# Designing a minibinder against an X-Tfes XVIPCD domain-containing protein

A proline sits in a loop of the target, an X-Tfes XVIPCD domain-containing protein, its ring offering a small, rigid, nonpolar surface. Nearby, strands present a phenylalanine, an arginine and a histidine. A helical minibinder of 92 residues is modelled against this site. All structures here are computer predictions, and every outcome is calculated from the modelled interface rather than measured.

Target sequence: MNDPRQTSHPDHPMYQQIECGVHAIDAAHGRAPDQNSARLIAALLPLAKESGLSRVDHVLMSEANKTGVHGGENVFVVQGDPTNPAHLRAHMKTEQALATPEEQSFARAQQSAAPGEVMQQPERTQTPQLGQ

Starting binder sequence: NNLSEEDIAELERLVDRLSEENAGEVGQLAEEVVERMMARVAKGSPAYRALREIMNLVTAAIMGGLSPENFEELKRRLRRAVRRLRRIRRAQ

At the start, the binder's third helix lies across the target's strands, its fourth helix meets the loop around target Pro85, and its second helix reaches target His91. Each trial makes substitutions in the best design so far and is compared with it.

## The third helix and its neighbours

Q: What happens in trial 1, with Leu57Trp, Ala60Trp, Met63Tyr and Arg77Trp?

A: Predicted affinity is far lower, and no reliable bound structure emerges. In the starting design, binder Leu57 grazes target Pro85, Ala60 fits against Pro85 and Arg89, and Arg77 touches Ala86. Binder Met63 nestles among target Leu60, Phe76, Pro82 and Arg89. So many aromatic rings probably overcrowd the interface, though none can be singled out.

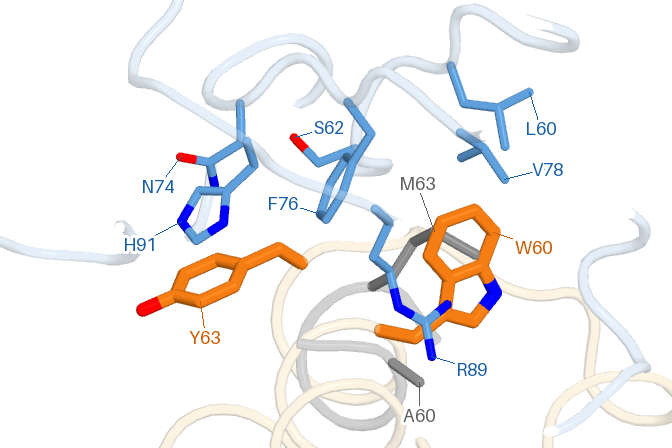
Met63Tyr and Ala60Trp near target Leu60, Phe76 and Arg89, with old side chains in gray, new ones in orange and target residues in blue. Dashes in these pictures mark polar contacts in a single prediction; the discussion ignores those that don't recur across predictions.

Q: How does the binder fare in trial 2, with Arg52His, Asn56Val, Leu57Met and Leu66Phe?

A: It is expected to be a much weaker binder, and its placement becomes uncertain. Originally, binder Arg52 hydrogen-bonds to the target backbone at Glu50, and Asn56 to the backbone at His87 and Arg89. Histidine has less reach than arginine, and valine's side chain cannot hydrogen-bond. The changes beside target Pro85 and Thr83, at binder positions 57 and 66, may also contribute.

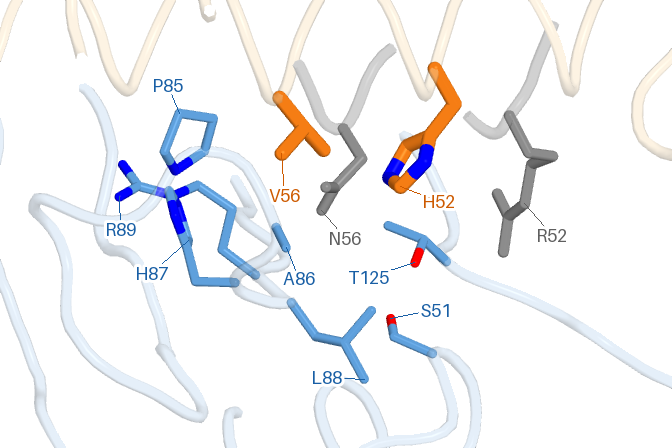
Arg52His and Asn56Val near target Ser51, His87, Leu88 and Arg89.

Q: What do Glu31Gln, Lys43Trp, Ala60Tyr and Ile62Trp do in trial 3?

A: Predicted affinity decreases sharply, leaving no dependable model of the complex. Before the change, binder Glu31 hydrogen-bonds to target His91, Ile62 skims Phe76 and His91, and Lys43 has no consistent partner. A large ring again replaces the binder's closely fitting Ala60, so crowding is a plausible cause.

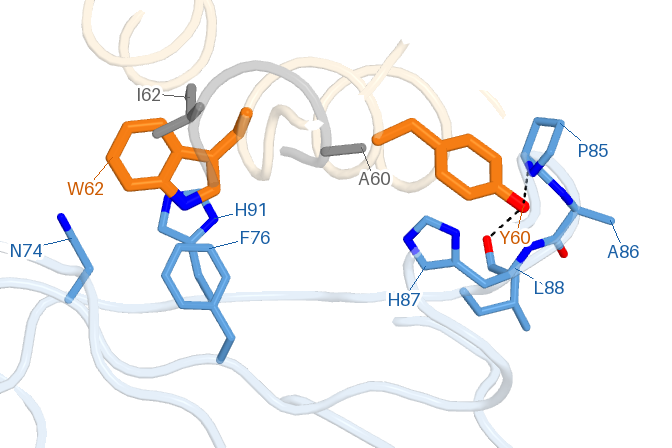
Ala60Tyr and Ile62Trp near target Phe76, Pro85 and His91.

Q: And Arg52Gly with Asn56Val, in trial 4?

A: The pair is computed to be highly unfavorable, and the binder finds no clear position. Both substitutions remove side chains that hydrogen-bond to the target backbone and rest against target Ser51 or Leu88. Glycine and valine also suit helices poorly, so the third helix itself may suffer.

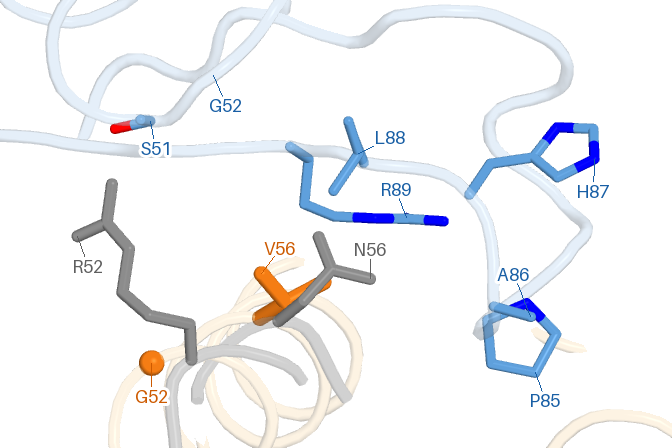
Asn56Val and Arg52Gly near target Ser51, His87, Leu88 and Arg89.

## The fourth helix and the proline loop

Q: Trial 5 combines Gln28Lys, Lys43Leu, Leu74Met and Arg77Met. What follows?

A: Predicted affinity is about the same, and the starting design stays. The methionines keep the existing contacts with target Pro85 and Ala86, binder Leu66 also reaches Pro85, and position 43 remains unengaged. Binder Lys28 gains a salt bridge to target Glu73 but approaches the like charge of Lys93, so attraction and repulsion may cancel.

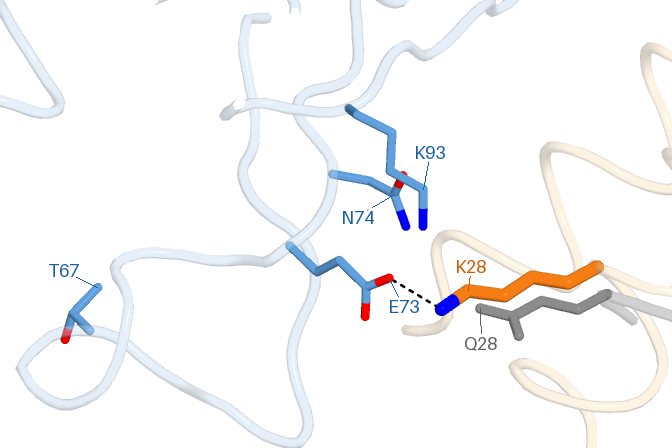
Gln28Lys near target Glu73, Asn74 and Lys93.

Q: What comes of Asn70Arg and Arg77Tyr in trial 6?

A: Predicted affinity increases, and both substitutions are carried forward. Like the asparagine, binder Arg70 hydrogen-bonds to the backbone of target Thr83 and touches Pro85, but it also lies along Asn84. Binder Tyr77 covers Pro85 as well as Ala86, and aromatic rings generally pair well with proline. Elsewhere, binder Leu66 gains Pro85, and Met63 trades target Arg89 for Val78. Fuller coverage of the loop is the likely benefit, although the credit cannot be divided.

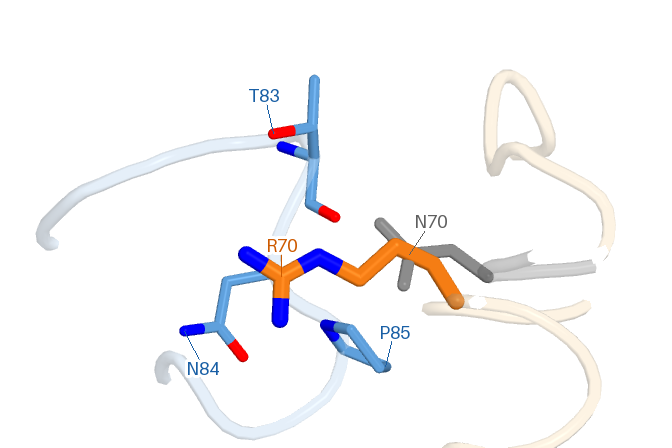
Asn70Arg beside target Thr83, Asn84 and Pro85.

## The hydrophobic patch and the rim

Q: What does Met63Glu do on its own, in trial 7?

A: Predicted affinity is far lower, with no trustworthy docked structure. In the best design so far, binder Met63 lies against target Leu60, Phe76, Val78 and Pro82, all nonpolar. Glutamate would have to shed water and bury its charge there, which probably explains the loss.

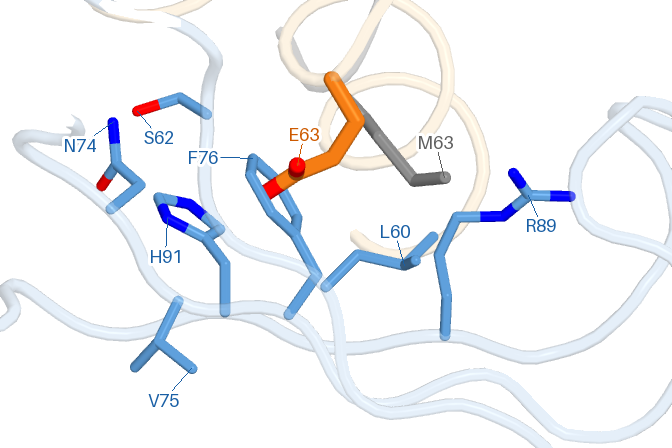
Met63Glu, laid onto the earlier design's pose, near target Leu60, Phe76 and Arg89.

Q: How does Lys43Arg compare in trial 8?

A: Predicted affinity is essentially unchanged, and the substitution is not kept. This binder loop position goes from brushing target Met119 and Gln120 to having no regular partner. The binder shifts, and its Arg52 loses a hydrogen bond, by now made to the backbone of target Ser51, at no evident cost.

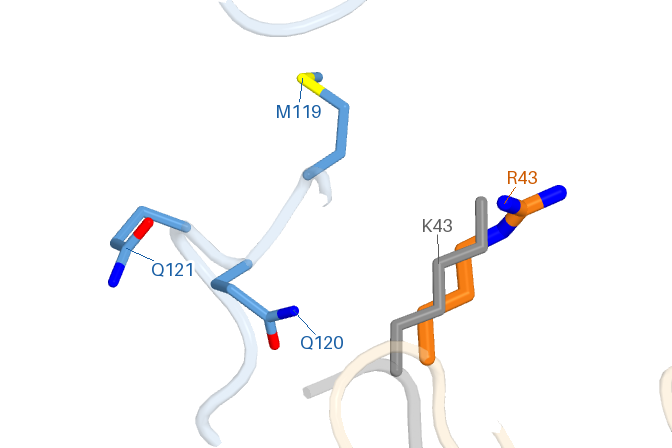
Lys43Arg with target Met119, Gln120 and Gln121.

Q: What about Arg52Leu, Leu66Lys, Arg70Leu and Leu74Pro in trial 9?

A: The result is expected to be a far weaker binder, and it cannot be placed with confidence. Binder Leu66, Arg70 and Leu74 all help enclose target Pro85. The substitutions put a charge beside that ring, remove the side chain that bonds to Thr83, and insert a proline that may kink the fourth helix. Binder position 52 also loses its polar tip beside target Ser51.

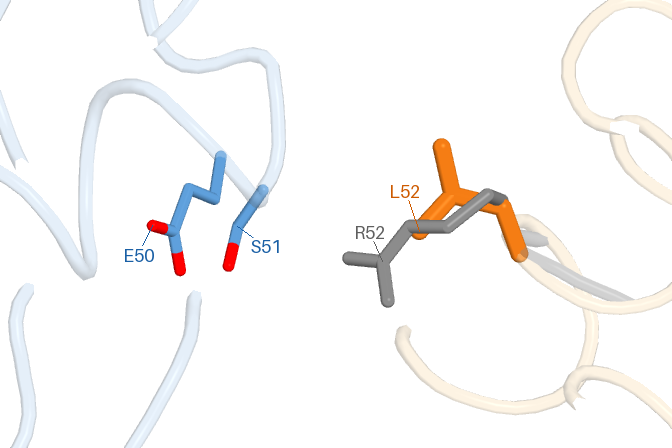
Arg52Leu, laid onto the earlier design's pose, near target Glu50 and Ser51.

## The strands around His91

Q: Trial 10 removes a single methyl group with Thr59Ser. What is the effect?

A: Predicted affinity is higher, and Ser59 joins the best design so far. Threonine here touches target Phe76, Arg89, Ala90 and His91. Serine gives up Phe76, keeps the others and adds a hydrogen bond to His91. The smaller side chain probably lets its hydroxyl find a better angle. The gain comes even though binder Arg52 loses its bond to the backbone of target Ser51.

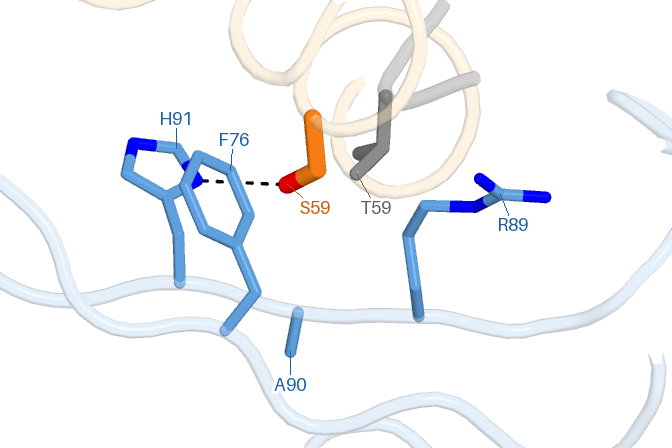
Thr59Ser among target Phe76, Arg89, Ala90 and His91.

Q: Where do Glu20Asp, Ser59Met, Ile62Val and Met63Leu lead in trial 11?

A: They are computed to be strongly unfavorable, and the bound arrangement is unresolved. Methionine at binder position 59 is larger than serine and lacks the hydroxyl that bonds to target His91. Val62 offers less surface to target Phe76, and branched Leu63 may fit the hydrophobic patch less well than flexible methionine. Binder Glu20 has no lasting contact to lose.

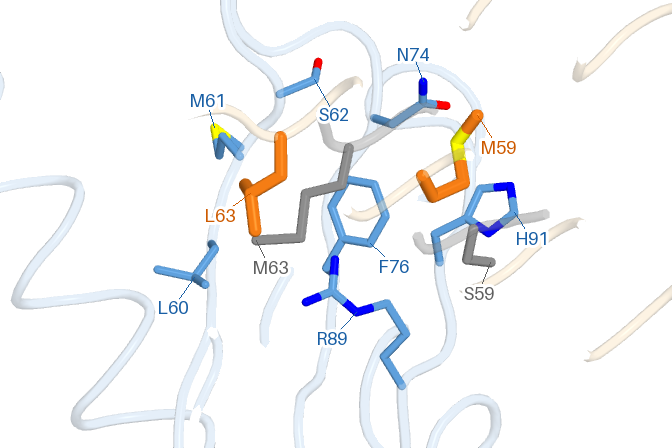
Met63Leu and Ser59Met near target Leu60, Phe76, Arg89 and His91.

Q: What results from Gln28Glu, Glu31Thr, Glu32Pro and Arg80His in trial 12?

A: The design is expected to be a stronger binder, and all four substitutions are carried forward. Where binder Gln28 only skims the target, Glu28 forms a salt bridge with Lys93 and a hydrogen bond to Asn74, despite the like charge of Glu73 nearby. Binder Thr31 preserves the packing and hydrogen bond with target His91, Pro32 makes no persistent contact, and His80 just brushes target Gln132. Glu28 is the most visible explanation, but it is not tested alone.

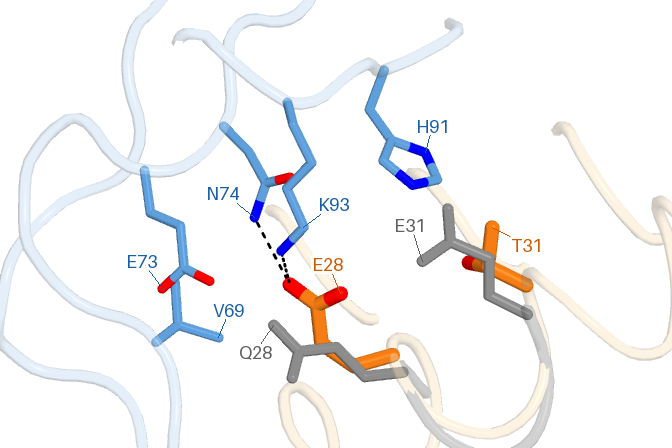
Gln28Glu and Glu31Thr near target Glu73, Asn74, His91 and Lys93.

## Across the loop and strands

Q: What do Glu21Gln, Glu53Phe, Asn56Asp and Arg70His bring in trial 13?

A: Predicted affinity decreases greatly. Binder Asp56 exchanges packing against target Leu88 for a hydrogen bond to the Arg89 backbone. Binder His70 keeps Asn84 and Pro85 and bonds to the Thr83 backbone, which Arg70 by now does not. Neither Gln21 nor Phe53 engages the target. However, the binder shifts and its Tyr77 leaves Pro85 and Ala86, a loss that may outweigh the new bonds.

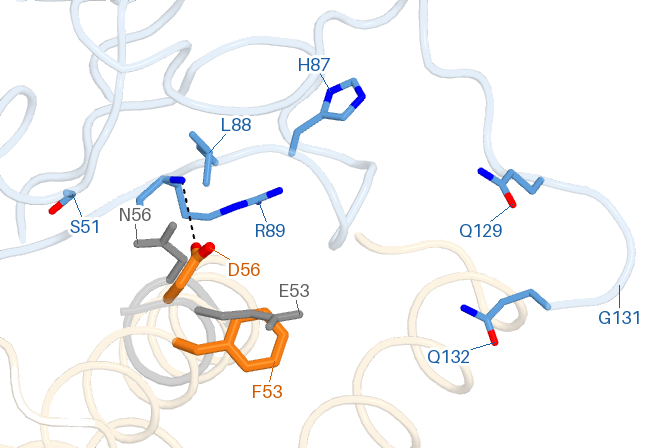
Asn56Asp and Glu53Phe near target Leu88, Arg89 and Gln129.

Q: How do Lys43Leu, Gly44Leu, Glu53Ile and Met63Val perform in trial 14?

A: Predicted affinity is much lower, and no convincing complex forms. Binder positions 43, 44 and 53 have little or no contact beforehand, whereas Met63 reaches target Leu60, Phe76, Val78 and Arg89. Valine is probably too short to do the same, though replacing Gly44 could also strain the binder's loop.

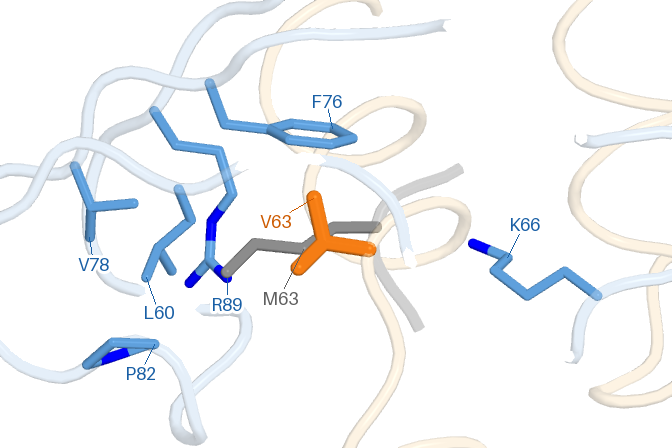
Met63Val, laid onto the earlier design's pose, near target Leu60, Phe76, Val78 and Arg89.

Q: What is the outcome of Ala60Asp with Arg70His in trial 15?

A: Together they are computed to be very unfavorable. Binder Asp60 adds a salt bridge to the existing contact with target Arg89, but His70 loses target Asn84, and binder Leu66, Leu74 and Tyr77 all come away from Pro85. The new charge pair apparently cannot make up for uncovering the proline.

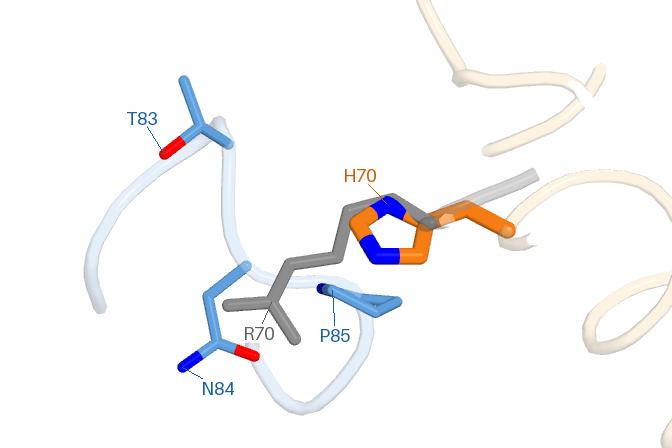
Arg70His beside target Thr83, Asn84 and Pro85.

Q: And Ala61Trp with Ile62Gln, in trial 16?

A: Predicted affinity falls a long way. Binder Gln62 keeps isoleucine's contacts with target Phe76 and His91 and adds a hydrogen bond to His91, while position 61 stays out of contact. Binder Tyr77 again loses target Pro85. A polar amide may suit Phe76 poorly, but the contacts do not fully explain so large a drop.

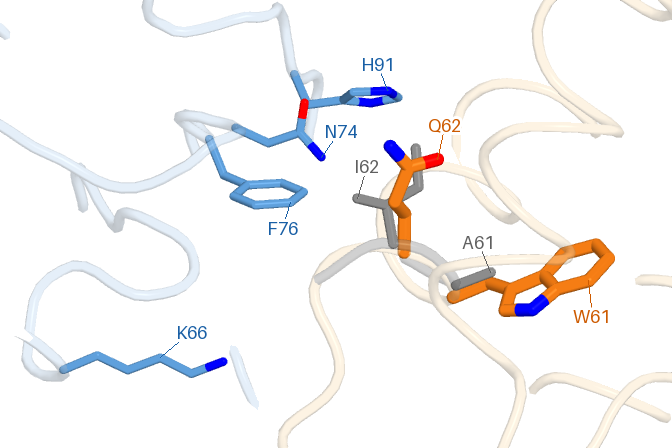
Ile62Gln and Ala61Trp near target Asn74, Phe76 and His91.

## What the target wants

The best design overall comes from trial 12. It carries Gln28Glu, Glu31Thr, Glu32Pro, Thr59Ser, Asn70Arg, Arg77Tyr and Arg80His, has a confidently modelled interface, and is predicted to bind far more strongly than the starting design.

Final binder sequence: NNLSEEDIAELERLVDRLSEENAGEVGELATPVVERMMARVAKGSPAYRALREIMNLVSAAIMGGLSPERFEELKRYLRHAVRRLRRIRRAQ

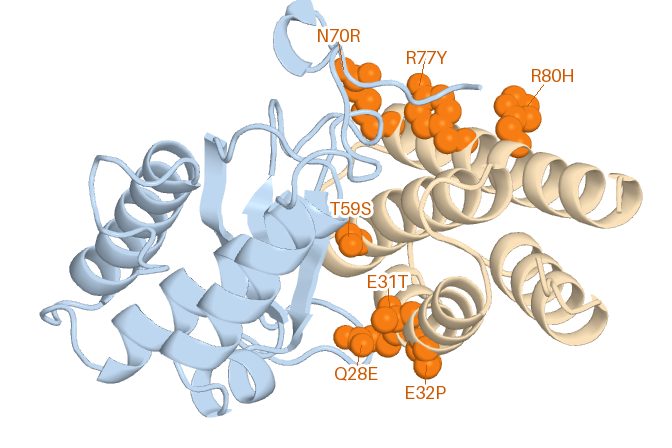
The final complex, with the target in pale blue, the binder in pale orange and side chains that differ from the start as orange spheres.

The predictions favor enclosing target Pro85 with binder Leu66, Leu74, the long side chain of Arg70 and the ring of Tyr77. They favor a flexible, nonpolar Met63 against target Leu60, Phe76 and Val78, with hydrophobic Ile62 beside it and a small Ala60 against target Arg89. At target His91, small hydroxyl side chains suit binder positions 59 and 31, with the clearest evidence for serine at 59. At the edges, the favored design pairs binder Glu28 with target Lys93 and Asn74, and keeps Arg52 and Asn56 against target Ser51 and Leu88.

The predictions argue against a negative charge at binder position 63 and, less directly because those substitutions come in groups, against bulky rings at 60, proline at 74 and histidine at 70. Above all, they disfavor gaining a hydrogen bond or salt bridge at the cost of the packing around target Pro85.